# Side-chain replacements in a minibinder against a Roseobacter DUF3775 protein

The target was a DUF3775 domain-containing protein from an uncultured Roseobacter species, and the sequence used may represent a single domain of it.

Target sequence: MLDIAVTKVAQIILYGHEIDRAEAELRGFLETLNEDECHSLIAIMWIGRDSFSADEYSEALETAKREAVTPTADYLIGTPHFADHLEAGLELLGTSASDAEQSLL

Starting minibinder, 84 residues: MSEKKKKLLESLLDLQKDFEYMDGTSRTGLDYIKRNARKILEKNPGFEEARKRLEDIENKYPEPEDGFKFLEEFIDALIEELEQ

A model of the two together, with the target as the first chain:
Amino acid sequence: MLDIAVTKVAQIILYGHEIDRAEAELRGFLETLNEDECHSLIAIMWIGRDSFSADEYSEALETAKREAVTPTADYLIGTPHFADHLEAGLELLGTSASDAEQSLL
Amino acid sequence: MSEKKKKLLESLLDLQKDFEYMDGTSRTGLDYIKRNARKILEKNPGFEEARKRLEDIENKYPEPEDGFKFLEEFIDALIEELEQ
């Protein structure tokens, strides 16, 4: 079970697709997340980037909890293709990123 | 080949960013860096010298406090072979 609502991840993905003009809004949104949500977000991104496999969500989550020394917004926005990684991560974890994104449009 | 080089450099940037995000001096951080170094080589076949050096580098820097040196030597190995 994810520690961040899928609709929040979808909102971040939509900002990421328009990052050239939406970076300030994305940063503001990320600042509203609590620590558990931030760790879950990073774990989802790592799974989508193939840094962890989908069955390693608990390990990815623990790594994010133990190792985070940089603000989430700086790390995430600085990761190339982060929105694509988040989409892939949601799909690998059994959630339709497309359905969640569509619900926000 | 420039697209293959671009993808390799993006992977190295990802790894460097992960090190900056993490406390790379922890056991968990070092293990993560090692895991991703291996994945980079799996995705980029043809870097046989870097692959052999990765095993050497892992043996040379088994402890977390040397994580920066591990990463530096791995990146150097890939860049050296890329420039061959």

The site on the target combined helices and loops. The helices supplied nonpolar and aromatic surface at I42, W46 and Y75, along with the charged R49 and E67. The loops contributed D50, S51, F52 and E56 in one stretch and A68, V69 and T70 in another.

The binder met this surface with its first two helices and the loop between them. All structures and binding effects described here were inferred by computation, and none was observed in an experiment. Each trial applied one or more replacements to the best binder so far, called the reference, and was judged against it.

## Trial 1: D14N

Binder D14, in helix 1, lay against target R49 and was replaced with asparagine. Predicted binding was essentially unchanged, and the starting design remained the reference. N14 rested on R49 as the aspartate had, which suggested that a negative charge was not essential here.

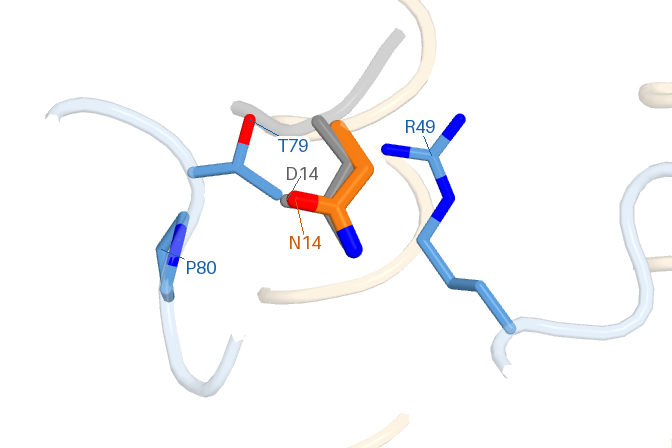
D14N is shown with target R49, T79 and P80, with the old side chain in gray, the new one in orange and target residues in blue. Dashes in these pictures mark polar contacts in a single prediction; only those that persist from model to model count as bonds in the text.

## Trial 2: K17T, D23V and S26Y

Before these replacements, binder K17 in helix 1 touched target G78. In the binder's loop, D23 shared a backbone hydrogen bond with target E67, to which S26 was also hydrogen-bonded.

The variant was predicted to bind far worse and was discarded. It could not be placed reliably on the target, so its contacts were unknown. Shortening residue 17 or crowding the loop might have been responsible, but the effects could not be separated.

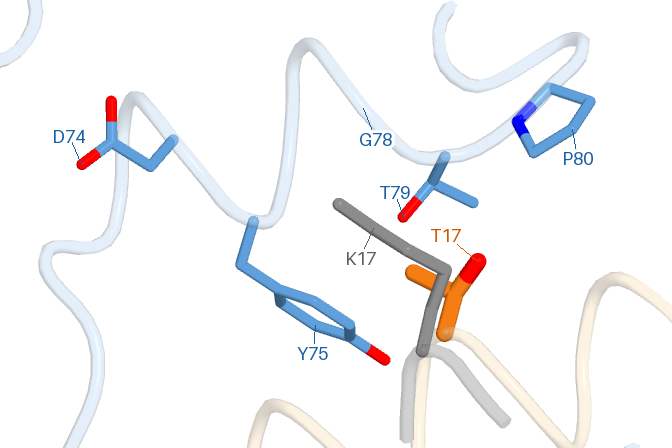
K17T is shown with target D74, Y75, G78, T79 and P80.

## Trial 3: R35K

In helix 2, binder R35 leaned on target F52 and formed a salt bridge with target E56. With lysine in its place, the modelled interface improved, and the variant became the reference.

K35 kept the same partners, so the contacts did not explain the gain. The smaller charged group of lysine may simply have fitted more easily beside F52.

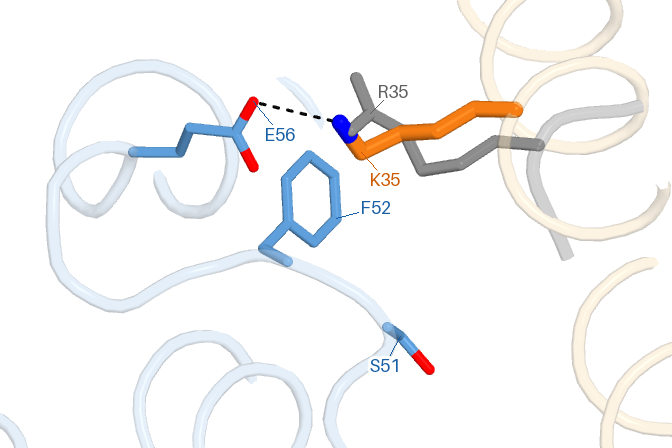
R35K is shown with target S51, F52 and E56.

## Trial 4: K39Y

A turn farther along helix 2, binder K39 contacted target D50 and S51 and paired its charge with D50. Replacement with tyrosine was predicted to diminish binding and was not kept.

Y39 touched only S51. The likely cost was the salt bridge, which a neutral aromatic ring could not reproduce.

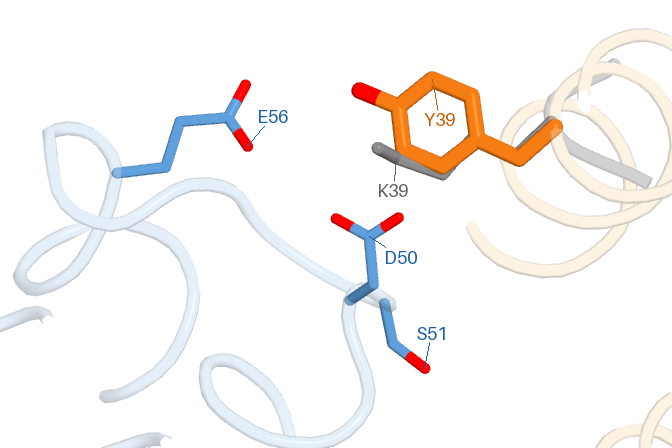
K39Y appears beside target D50, S51 and E56.

## Trial 5: D18N, E20N and K43E

In helix 1 of the reference, D18 formed a salt bridge with target R49 and a hydrogen bond with target Y75, while E20 only grazed target V69 and T70. Binder K43, in helix 2, lay against target D50 in a salt bridge.

The triple replacement was far inferior by the score and was rejected. No dependable bound arrangement emerged. Neutralizing the partner of R49 and setting an acid beside D50 were both plausible causes, though neither was tested alone.

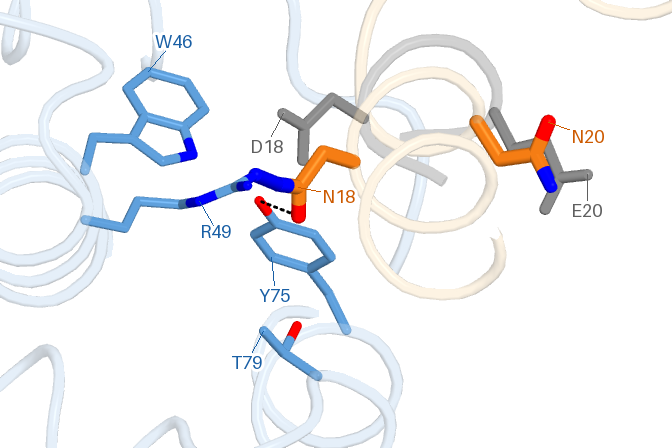
D18N and E20N are shown with target W46, R49, Y75 and T79.

## Trial 6: K35E

This replacement reversed the charge of binder K35, which touched target F52 and paired with target E56. The modelled interface deteriorated sharply, and lysine was retained.

E35 made no lasting contact with the target, probably because E56 repelled it. Nearby, binder K39 lost its salt bridge to target D50 and its packing against target S51. New hydrogen bonds, from K39 to the S51 backbone and from binder E10 to target H81, evidently did not compensate.

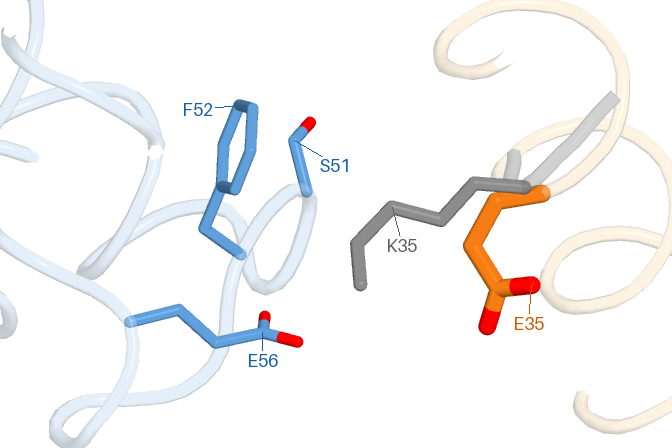
K35E is shown with target S51, F52 and E56.

## Trial 7: D18L, M22Q and D23S

Binder D18 made polar contacts with target R49 and Y75. Binder M22, at the end of helix 1, nestled against target W46 and E67, and the adjacent D23 bonded to the E67 backbone.

Together the replacements were expected to hurt binding severely, so the reference stood. The prediction gave no trustworthy placement. Leucine could not supply the polar bonds of D18, and glutamine may have suited W46 less well than methionine, but the share of each replacement was unknown.

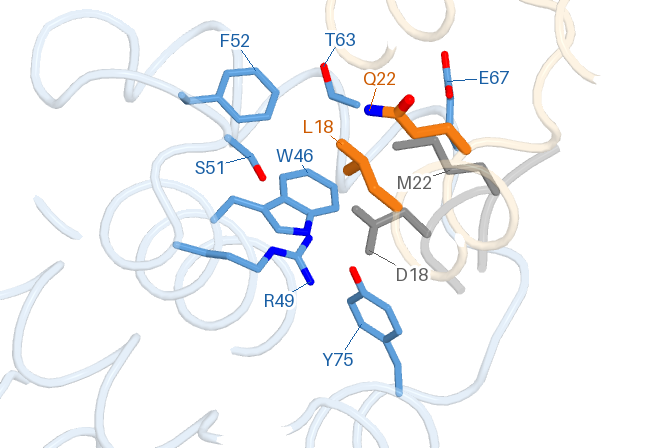
D18L and M22Q appear with target W46, R49, S51, F52, T63, E67 and Y75.

## Trial 8: D14L

Binder D14, still resting against target R49, was changed to leucine. This design was predicted to bind worse and was set aside.

L14 kept the contact with R49. Elsewhere, binder Y32 gained a hydrogen bond to target S51, and binder D23 lost its backbone bond to target E67. Since asparagine had been tolerated, position 14 seemed to prefer a small polar group beside the arginine, whether charged or not.

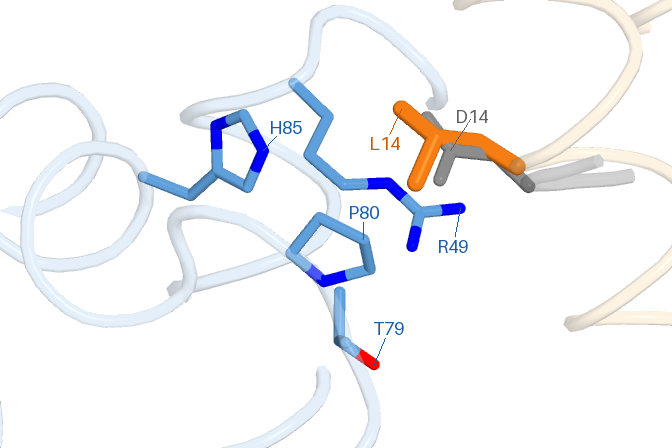
D14L is shown with target R49, T79, P80 and H85.

## Trial 9: D14E, D18N and G29E

Binder D14 and D18 both met target R49, and D18 also bonded to target Y75. In helix 2, binder G29 used its backbone to hydrogen-bond to target E67. The combined replacements were inferior by the score and were dropped.

The binder shifted on the target. Its E29 now formed the salt bridge with R49 and the hydrogen bond with Y75. N18 lay against target Y75 and G78 and bonded to T79, while E14 merely brushed target G78 and P80. Among other rearrangements, binder K17 left Y75 and G78, and binder Y21 exchanged target W46 for D74. The new glutamate apparently took over the role of D18, but in a less favorable overall fit.

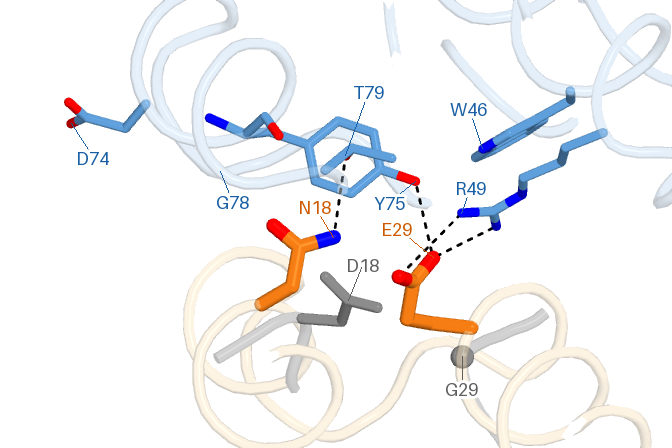
D18N and G29E are shown with target W46, R49, D74, Y75, G78 and T79, with the old binder superimposed on the new pose.

## Trial 10: K35H

Histidine replaced binder K35, the partner of target F52 and E56. The change was predicted to diminish binding greatly and was not adopted.

H35 still touched F52 and hydrogen-bonded to the backbone of target S51, but the E56 salt bridge was gone. Binder N36 gained a bond to S51, binder Y32 lost its packing there, and binder D23 lost its bond to target E67. Histidine is shorter than lysine and mostly neutral, so this result, like K35E, pointed to a need for a positive charge that could reach E56.

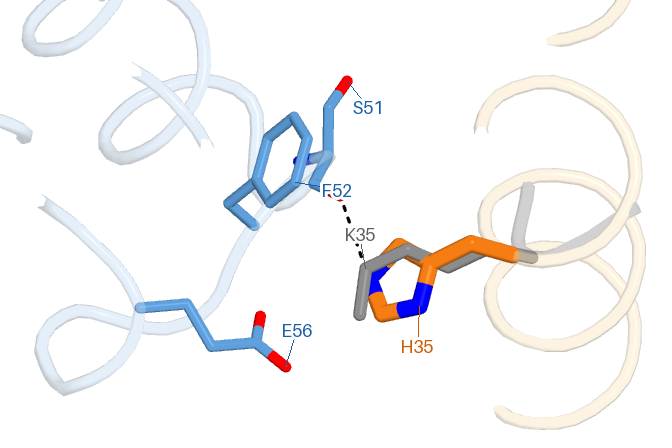
K35H appears beside target S51, F52 and E56.

## Trial 11: D18A, D23K and Y32H

Binder Y32, in helix 2, hydrogen-bonded to target R49 and lay across target S51 and F52. Binder D18 engaged target R49 and Y75, and binder D23 held the backbone of target E67.

With all three replaced, the design was predicted to bind much worse, leaving the reference in place. Its position on the target was too uncertain for contacts to be read. Altering the polar partners of R49 together was a possible cause, although D23K could also have contributed.

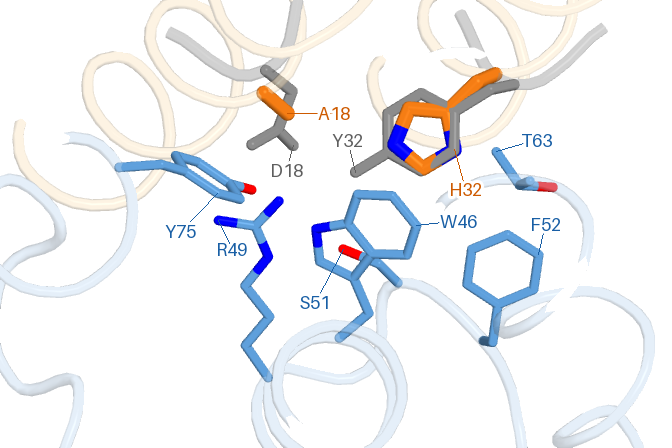
Y32H and D18A are shown with target W46, R49, S51, F52, T63 and Y75.

## Trial 12: D23L

Binder loop residue D23, joined backbone to backbone with target E67, was replaced with leucine. The modelled interface deteriorated, and the variant was discarded.

L23 settled against target V69, and the E67 bond disappeared. Leucine has the same backbone groups as aspartate, so its effect was probably indirect, perhaps a bulky side chain disturbing how the loop sat.

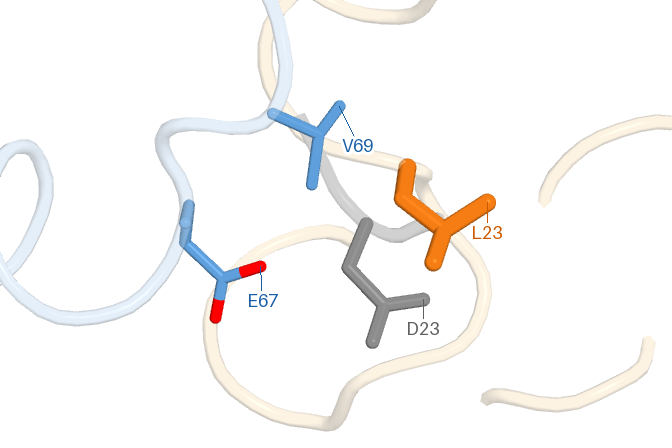
D23L is shown with target E67 and V69.

## Trial 13: E20S, Y32L and K35L

Binder E20 made only glancing contact with target V69 and T70. Binder Y32 engaged target R49, S51 and F52, and binder K35 met target F52 and E56.

This set of replacements was expected to hurt binding greatly and was not carried forward. No reliable complex was obtained. Leucine could offer neither the hydroxyl of Y32 nor the charge of K35, and the latter loss agreed with earlier results at position 35 without being isolated here.

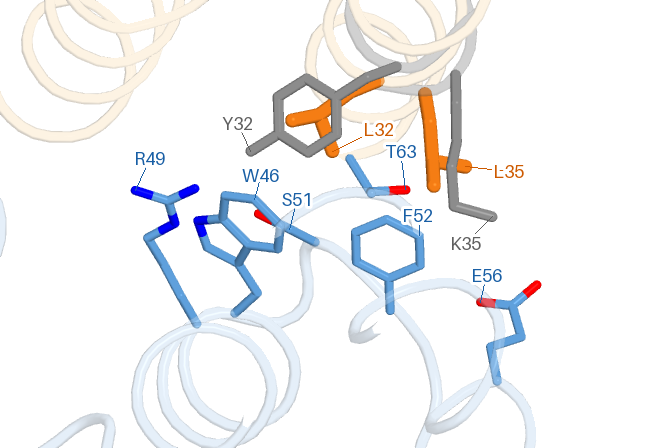
Y32L and K35L appear with target W46, R49, S51, F52, E56 and T63.

## Trial 14: D23G

This replacement removed the side chain of binder D23, whose backbone bonded to that of target E67. It was predicted to boost binding and joined R35K in the new reference.

G23 only skimmed target V69, so the E67 backbone bond appeared dispensable. Binder E10 gained a hydrogen bond to target H81, and binder Y32 and N36 gained bonds to target S51. Packing was lost between binder T28, K35 and K39 and target T63, F52 and S51, respectively. Glycine permits backbone angles that other residues disfavor, and it may have let the helices settle in a way that aspartate and leucine did not.

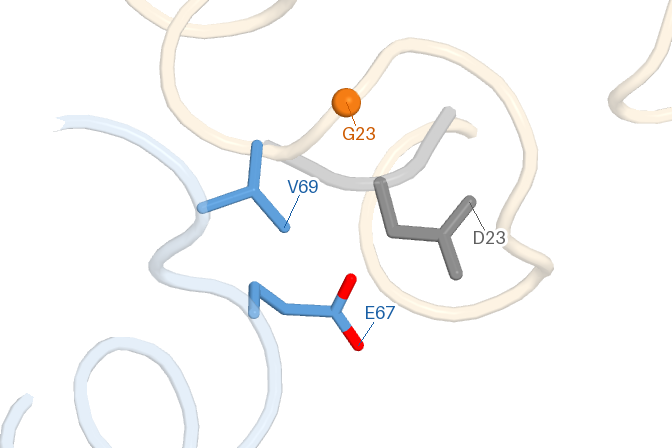
D23G is shown with target E67 and V69.

## Trial 15: E10D, Y21F and G23E

In helix 1, binder E10 hydrogen-bonded to target H81, and binder Y21 sat among target W46, A68 and Y75 with its backbone bonded to that of V69. Binder G23 lightly touched the same valine. The variant carrying all three replacements was far inferior by the score and was rejected.

The shorter D10 had no stable target contact. F21 kept the tyrosine's contacts and added target I42 and T70, E23 remained marginal at V69, and binder N36 lost its bond to the target S51 backbone. Lost reach at position 10 or lost flexibility at position 23 could have explained the result, but no replacement was isolated.

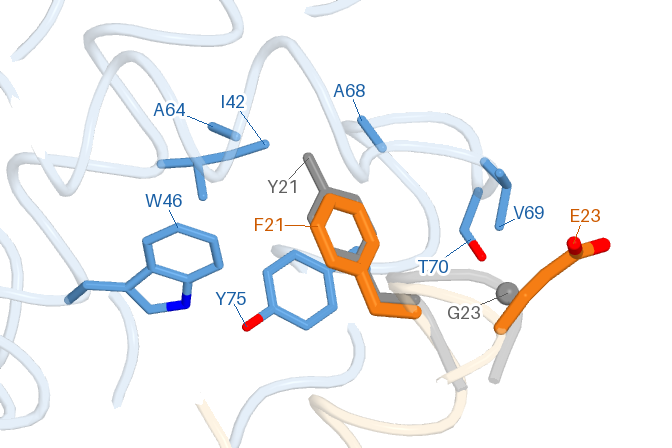
Y21F and G23E are shown with target I42, W46, A64, A68, V69, T70 and Y75.

## Trial 16: K17R, E20I and Y21F

These replacements all lay in binder helix 1. K17 rested on target Y75 and G78, E20 grazed target V69 and T70, and Y21 contacted target W46, A68, V69 and Y75. The modelled interface improved, and all three entered the reference.

R17 preserved the lysine's packing and added a hydrogen bond to the G78 backbone. F21 retained the tyrosine's contacts and also reached target I42, while I20 stayed peripheral. Arginine's hydrogen-bonding group and a less polar ring beside I42 were both reasonable explanations. However, Y21F had also been part of the preceding, much poorer variant, and its own contribution remained unknown.

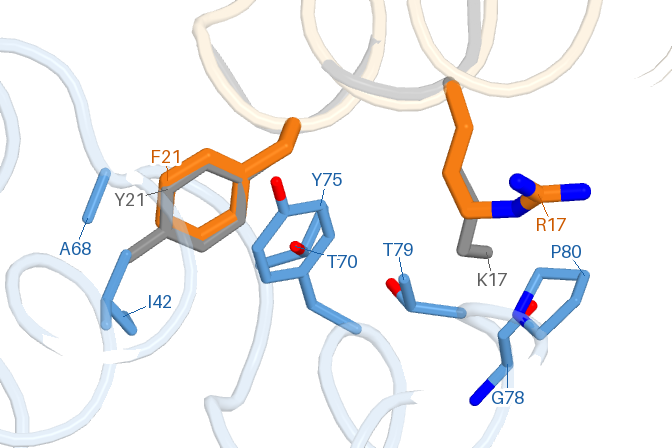
Y21F and K17R appear with target I42, A68, T70, Y75, G78, T79 and P80.

## Trial 17: L13V, R17A and A77S

Binder L13 in helix 1 and A77 in helix 4 had no persistent contact with the target, whereas binder R17 lay on target Y75 and G78 and bonded to the G78 backbone. After replacement, the design was predicted to bind far worse, and the reference was kept.

A17 touched only Y75, V13 met target P80, and S77 remained out of contact. Binder D14, I20 and G29 gained hydrogen bonds to target H85, T70 and E67, respectively, but binder N36 lost its bond to target S51 and binder K43 its packing on target D50. Truncating R17 was the most direct explanation, although effects of the other replacements could not be excluded.

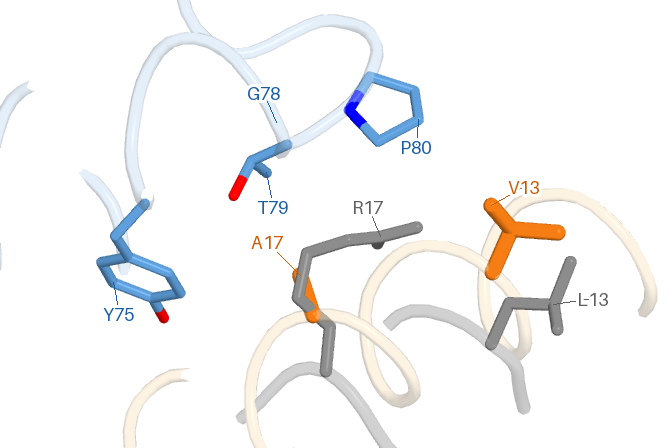
R17A and L13V are shown with target Y75, G78, T79 and P80.

## The final design and what the target favored

The best design came from trial 16 and carried K17R, E20I, Y21F, D23G and R35K. It was predicted to bind far better than the starting design, and its interface was modelled with confidence.

Final sequence: MSEKKKKLLESLLDLQRDFIFMGGTSRTGLDYIKKNARKILEKNPGFEEARKRLEDIENKYPEPEDGFKFLEEFIDALIEELEQ

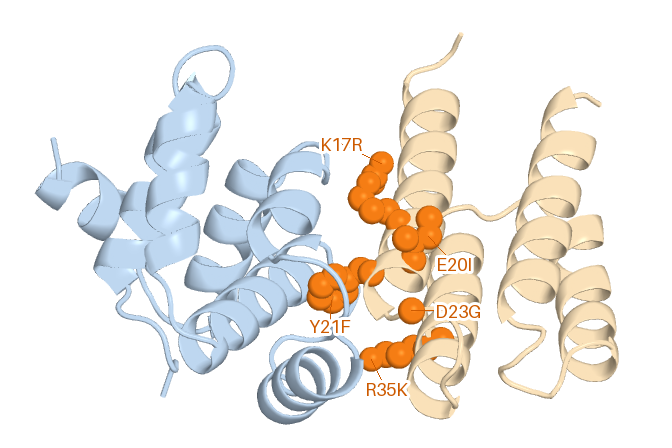
The final complex is shown with the target in pale blue, the binder in pale orange and the side chains that differ from the start as orange spheres.

On binder helix 1, the predictions favored a nonpolar center with polar neighbors. An aromatic ring at position 21 lay among target I42, W46, A68 and Y75, with binder M22 also against W46. Beside them, the best design had aspartate at 18 for target R49 and Y75 and arginine at 17 for target G78, although these four positions were varied only in combinations. Position 14 favored a small polar residue, and glutamate at 10 reached target H81. In the binder's loop, glycine was preferred at 23, while S26 bonded to target E67.

On binder helix 2, the predictions favored positive charges facing the target's acidic loop. The clearest case was lysine at 35 for target E56, followed by lysine at 39 and, less certainly, 43 for target D50. Binder T28 supplied hydrogen bonding to target R66, Y32 to target R49 and S51, and N36 to the S51 backbone.

The predictions argued against removing or reversing those positive charges and against leucine at 14 or 23. Every combination that replaced binder D18 or Y32 also fared worse, so the polar contacts around target R49 appeared best left intact.